An arginine in a loop of the target lay between the antibody's two chains, touching a tyrosine from VH and pairing with a glutamate from VL. The target was the GIY-YIG domain of UvrABC system protein C from Anaplasma phagocytophilum, and the binder was an antibody Fv.

Target sequence: SVPGVYKMFGTEDRLLYVGKAKDLKKRLSSYLSINRMSVNVYTMVKQIVRLEITVTENETEALLLEAKLIKSLKPKYNI

Starting design: VH: QVQLVQSGAEVKKPGSSVKVSCKASGGTFNSYILSWVRQAPGQGLEWMGGINLFNGVRNYAQKFQGRVTITADESTSTAYMELSSLRSEDTAVYYCARDNDAPFSYSFEYWGRGTLVTVSS VL: DIQMTQSPSTLSASVGDRVTITCRASEGDDNDLAWYQQKPGKAPKLLIYKDTSLQSGVPSRFSGSRSGTEFTLTISSLQPDDFATYYCQQEEDGTYTFGGGTKVEIK

All structures and binding effects here were computed, not measured. Numbering runs sequentially along each chain rather than following an antibody scheme. Binder residues carry VH or VL, while unlabelled ones, like that arginine, R36, belong to the target. Each mutant was made from and compared with the template, the best design so far.

## Mutant 1

VH N55D, VH Y106F and VL D29E changed an asparagine hydrogen-bonded to the I34 backbone, the tyrosine against R36, and an aspartate grazing K22. So edited, the binder was predicted to bind less strongly, and no reliable pose emerged. Aspartate cannot donate a hydrogen bond as asparagine does, a possible cost, though any of the three mutations could have been responsible.

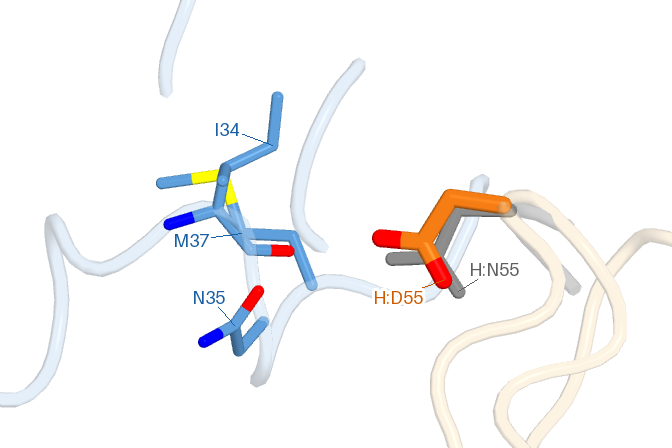
VH N55D near I34, N35 and M37, with the old side chain gray, the new one orange and target residues blue. In every panel, a dashed line is a polar contact in that particular model; some don't hold up in repeat predictions, and the text doesn't count them.

## Mutant 2

VL G28E replaced a CDR-L1 glycine that only brushed K22. The predicted result was essentially no change in binding. The glutamate packed against K22 and formed a salt bridge with it, but also approached E59, whose like charge may have cancelled the benefit.

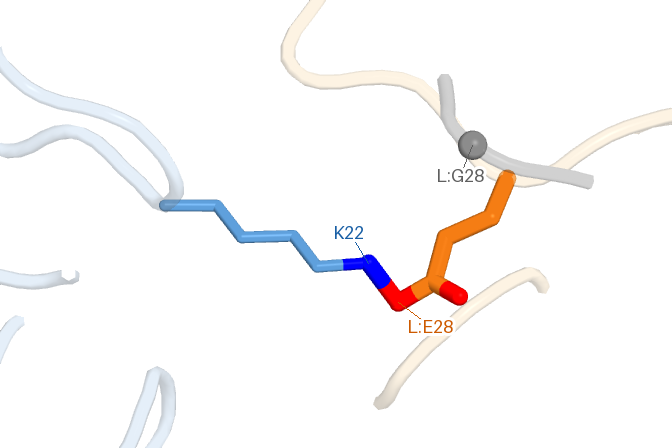
VL G28E beside K22.

## Mutant 3

Next came VH D101N, VH Y106W and VL E91Y. The aspartate's backbone had bonded to N40, and the other two residues had flanked R36. The combination hurt predicted binding and left the pose uncertain. Removing a salt bridge while adding bulk around R36 was a plausible cause, but no mutation was isolated.

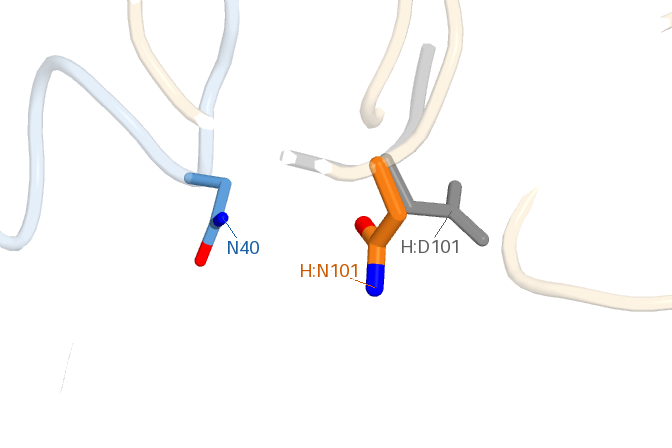
VH D101N beside N40.

## Mutant 4

VH Y106R altered only the CDR-H3 tyrosine resting on R36. Afterwards, computed affinity was on a par with the template. The arginine still packed there and bonded to the R36 backbone, while VH F104 lost contact with M8. A ring was apparently not essential here.

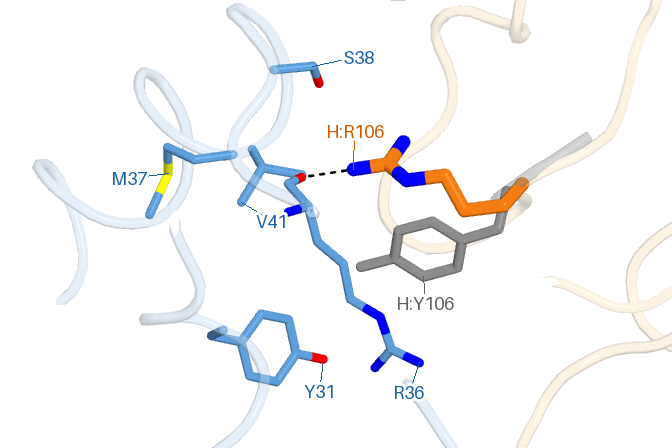
VH Y106R among Y31, R36, M37, S38 and V41.

## Mutant 5

VH N52Y and VL D93H replaced residues hydrogen-bonded to the M37 backbone and to S33 and N35, respectively. The pair seemed to hurt predicted binding badly, yielding no trustworthy pose. Rings may have fitted poorly where short polar side chains met this loop, although either mutation could have done the damage.

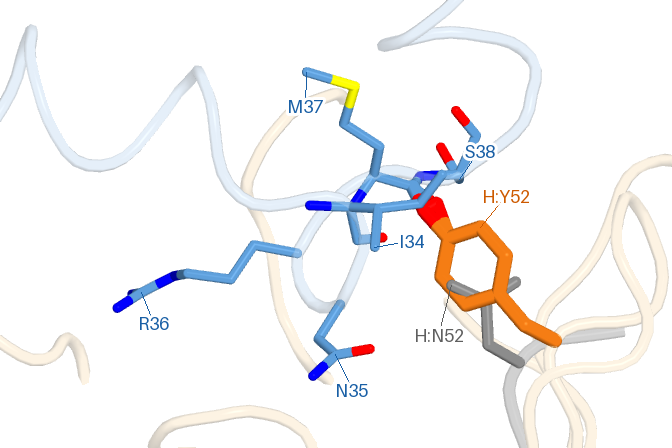
VH N52Y against the loop from I34 to S38.

## Mutant 6

VH F54H changed the CDR-H2 ring lying across M37, S38, V39 and Y42. Under this mutation, predicted affinity hardly moved. Histidine kept only the V39 contact, and VL D93 gained a backbone bond to N35. A smaller, more polar ring evidently sufficed.

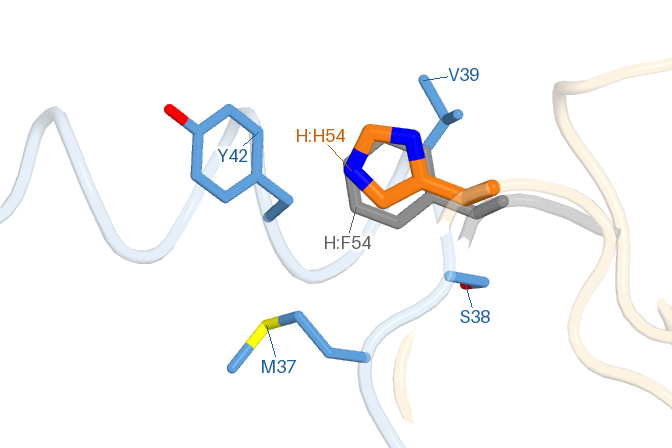
VH F54H with M37, S38, V39 and Y42.

## Mutant 7

VL D30M removed an aspartate that packed on A21 and K22, bonded to the K22 and D23 backbones, and engaged R27 through both backbone and charge. With methionine there, the binder was expected to bind less strongly. No dependable pose was found, but a hydrophobic side chain may have suited these polar surroundings poorly.

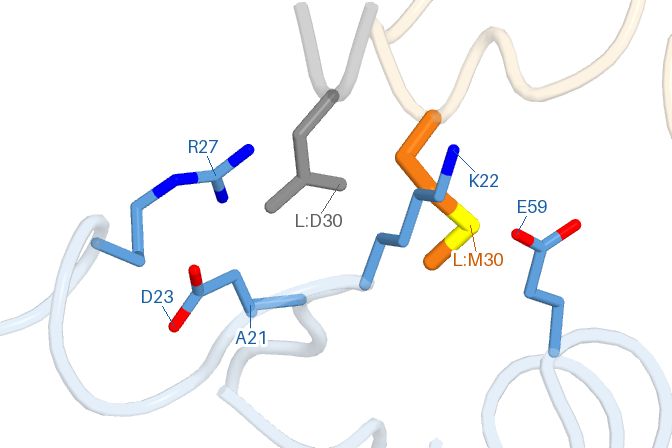
VL D30M among A21, K22, D23, R27 and E59.

## Mutant 8

VH F54Y, VH D101L and VH Y106F changed the ring on M37 through V39 and Y42, the backbone partner of N40, and the tyrosine on R36. The modelled result was roughly unchanged binding. VH Y54 kept all but Y42, VH L101 packed on R36 and S38, and VH F106 stayed on R36. VL K50 gained a salt bridge with E66 while VH S31 left V39, so gains and losses may have balanced.

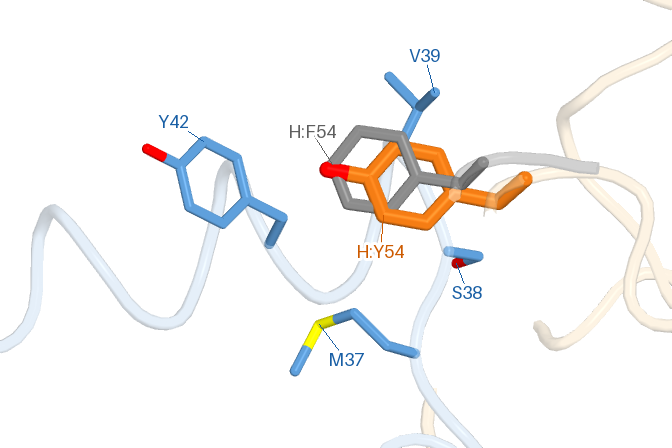
VH F54Y with M37, S38, V39 and Y42.

## Mutant 9

Consider VL G94L, at a CDR-L3 glycine just within reach of N35 and R36. It hurt predicted binding, and the pose became unreliable. Leucine may have crowded the site or disfavored a backbone shape that glycine allowed.

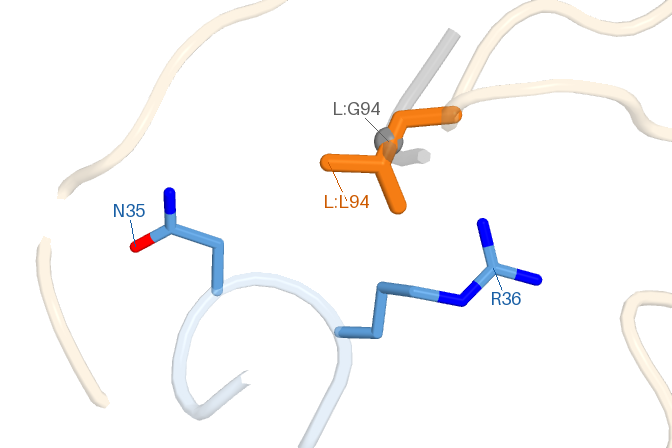
VL G94L near N35 and R36.

## Mutant 10

VH N59Q lengthened a CDR-H2 side chain hydrogen-bonded to N35. Predicted affinity afterwards roughly matched the template's. Glutamine packed against N35 without the bond, suggesting that the bond was dispensable.

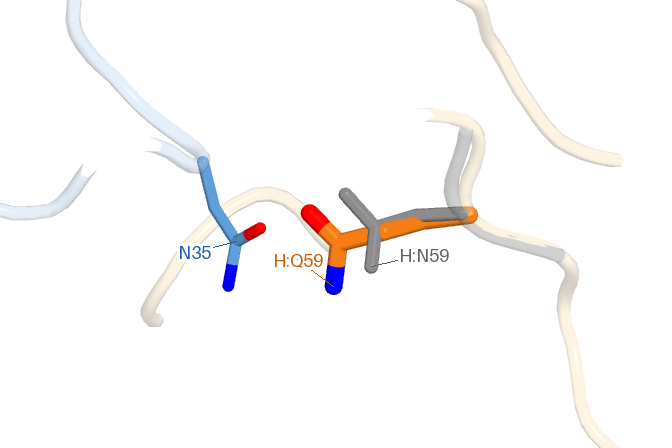
VH N59Q beside N35.

## Mutant 11

VL D30K and VL D32S removed both aspartates paired with R27, the first also a partner of A21 through D23. Together they seemed to matter little for predicted binding. The lysine lay near the like-charged K26, the serine made no lasting contact, and VL D51 lost its bridge to K20. However, VL D29 took over the bonds to the K22 and D23 backbones. That compensation may explain the contrast with VL D30M, and the charge at VL 30 was apparently not indispensable.

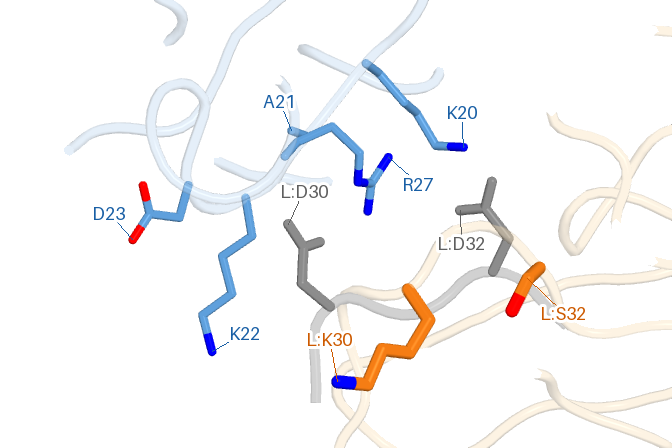
VL D30K and VL D32S near K20 through D23 and R27.

## Mutant 12

VL D93N neutralized a CDR-L3 residue bonded to S33 and N35. Computed affinity stayed about level. Asparagine kept those bonds and added one from its backbone to N35, so hydrogen bonding probably mattered more than charge.

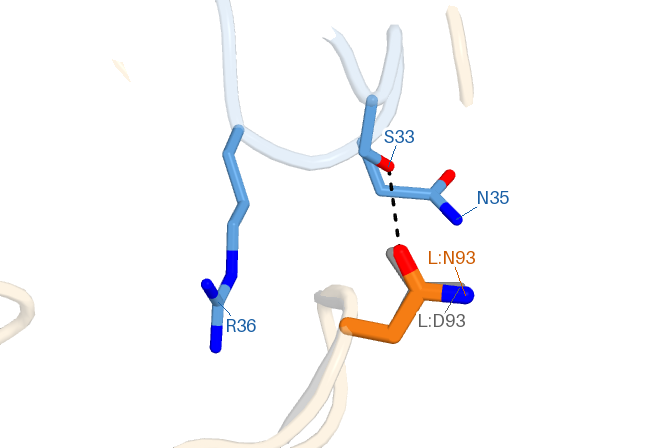
VL D93N with S33, N35 and R36.

## Mutant 13

VH V57T and VH A102R replaced side chains packed on I34 and I79, respectively. With both, the binder was predicted to bind more strongly, and this mutant became the template. The threonine only skimmed I34 and N35, and the arginine N78. Elsewhere, VH N52 and VH Y106 gained bonds to the I34 and R36 backbones and VH N55 packed on I34, though VL D93 lost a bond to N35. The benefit may have been indirect, and neither mutation could be credited alone.

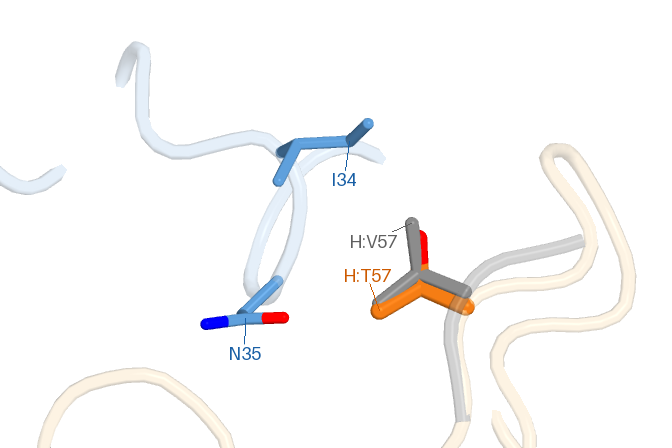
VH V57T near I34 and N35.

## Mutant 14

VH F54L and VH Y106F changed the ring across M37, S38, V39 and Y42 and the tyrosine that now also bonded to the R36 backbone. The predicted result was a large loss of binding, with no credible pose. Histidine and tyrosine had been tolerated at VH 54, so losing the flat ring was a suspect. VH Y106F had been tolerated in mutant 8, but could have cost more in this template.

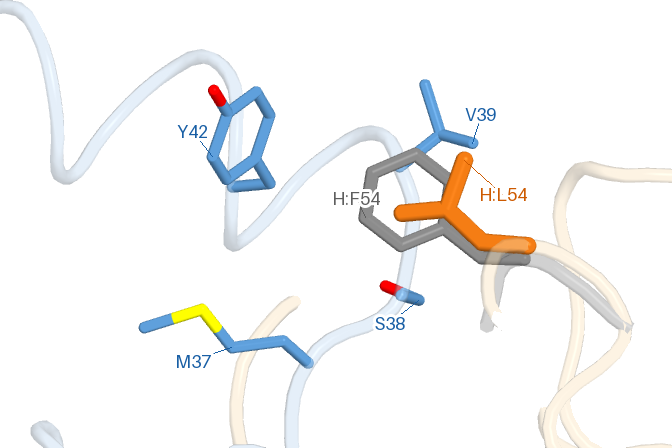
VH F54L with M37, S38, V39 and Y42.

## Mutant 15

Now take VH S31G, VH S105V and VL D29T. The first serine had packed on V39, the second had no stable contact, and the aspartate had grazed K22. The set helped predicted binding and was carried forward. The glycine made a backbone-to-backbone bond with V39, while the valine and threonine added no contacts. VH Y32 settled on V39 and N40, and the VH R102 backbone bonded to N40, although VL D30 lost its salt bridge. A closer fit around V39 and N40 was a likely reason, with individual contributions unresolved.

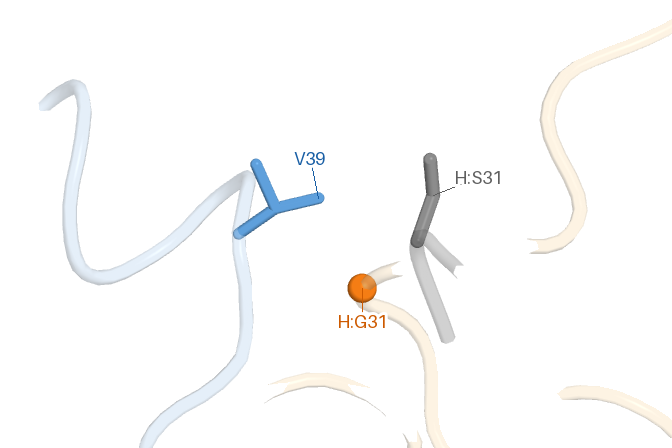
VH S31G beside V39.

## Mutant 16

VH N55Y and VL D51Y replaced the asparagine bonded to and packed on I34 and the aspartate paired with K20. Predicted affinity then fell far below the template's, and no pose could be trusted. Either ring may have been too bulky, and both displaced polar partners of the target.

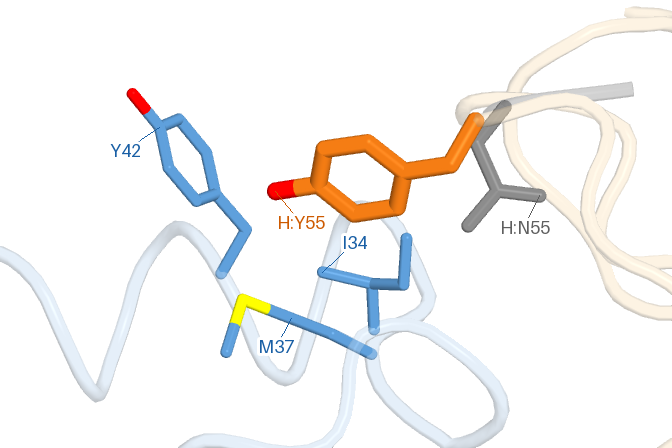
VH N55Y near I34, M37 and Y42.

## Mutant 17

VL N31P changed a CDR-L1 asparagine that, in this template, was hydrogen-bonded to R36. It seemed to help predicted binding and was kept. Proline made only glancing contact with R27, but VL D30 regained its salt bridge there while losing A21 and D23, and VL E91 lost a backbone bond to R36. The contacts alone did not explain the gain; proline may have stiffened the loop in a useful shape.

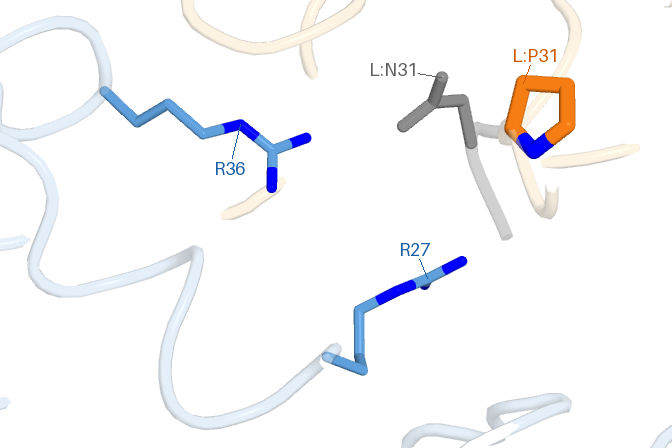
VL N31P with R27 and R36.

## What the predictions favored

Mutant 17 was the best overall, with a confidently modelled interface and far better predicted binding than the start. It carried VH S31G, VH V57T, VH A102R, VH S105V, VL D29T and VL N31P.

Final design: VH: QVQLVQSGAEVKKPGSSVKVSCKASGGTFNGYILSWVRQAPGQGLEWMGGINLFNGTRNYAQKFQGRVTITADESTSTAYMELSSLRSEDTAVYYCARDNDRPFVYSFEYWGRGTLVTVSS VL: DIQMTQSPSTLSASVGDRVTITCRASEGTDPDLAWYQQKPGKAPKLLIYKDTSLQSGVPSRFSGSRSGTEFTLTISSLQPDDFATYYCQQEEDGTYTFGGGTKVEIK

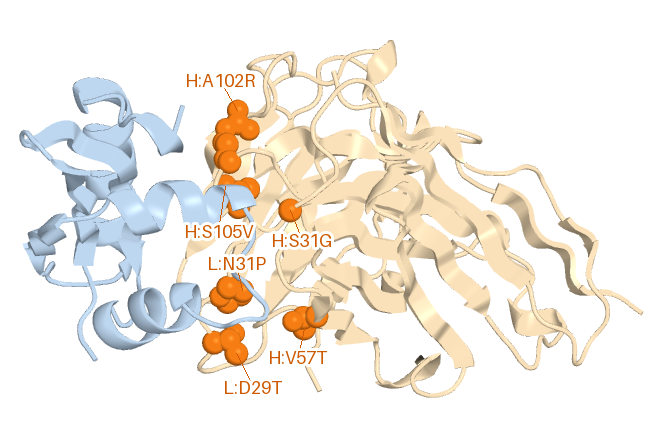
The final complex, with the target pale blue, the binder pale orange and side chains differing from the start as orange spheres.

The modelled interface had a hydrophobic center, where VH P103 and VH F104 covered V41, M44 and their neighbors, though neither was mutated. Beside it, the predictions favored a flat ring at VH 54 and close backbone bonding to V39 and N40 from VH G31 and CDR-H3.

Along the loop from S33 to M37, they favored compact hydrogen-bonding side chains: asparagine at VH 52 and VH 55, and aspartate or asparagine at VL 93. R36 sat between VL E91 and VH 106, where tyrosine or arginine served. The basic patch of K20, K22 and R27 was met by VL D30, VL D32 and VL D51, with proline preferred at VL 31, although swapping out the first two together was tolerated and an extra salt bridge brought no gain.

The predictions argued against methionine at VL 30 and leucine at VL 94. Less certainly, since these came only in combinations, they disfavored aspartate at VH 55, leucine at VH 54, tryptophan at VH 106, and rings in place of the polar residues at VH 52, VH 55, VL 51, VL 91 and VL 93.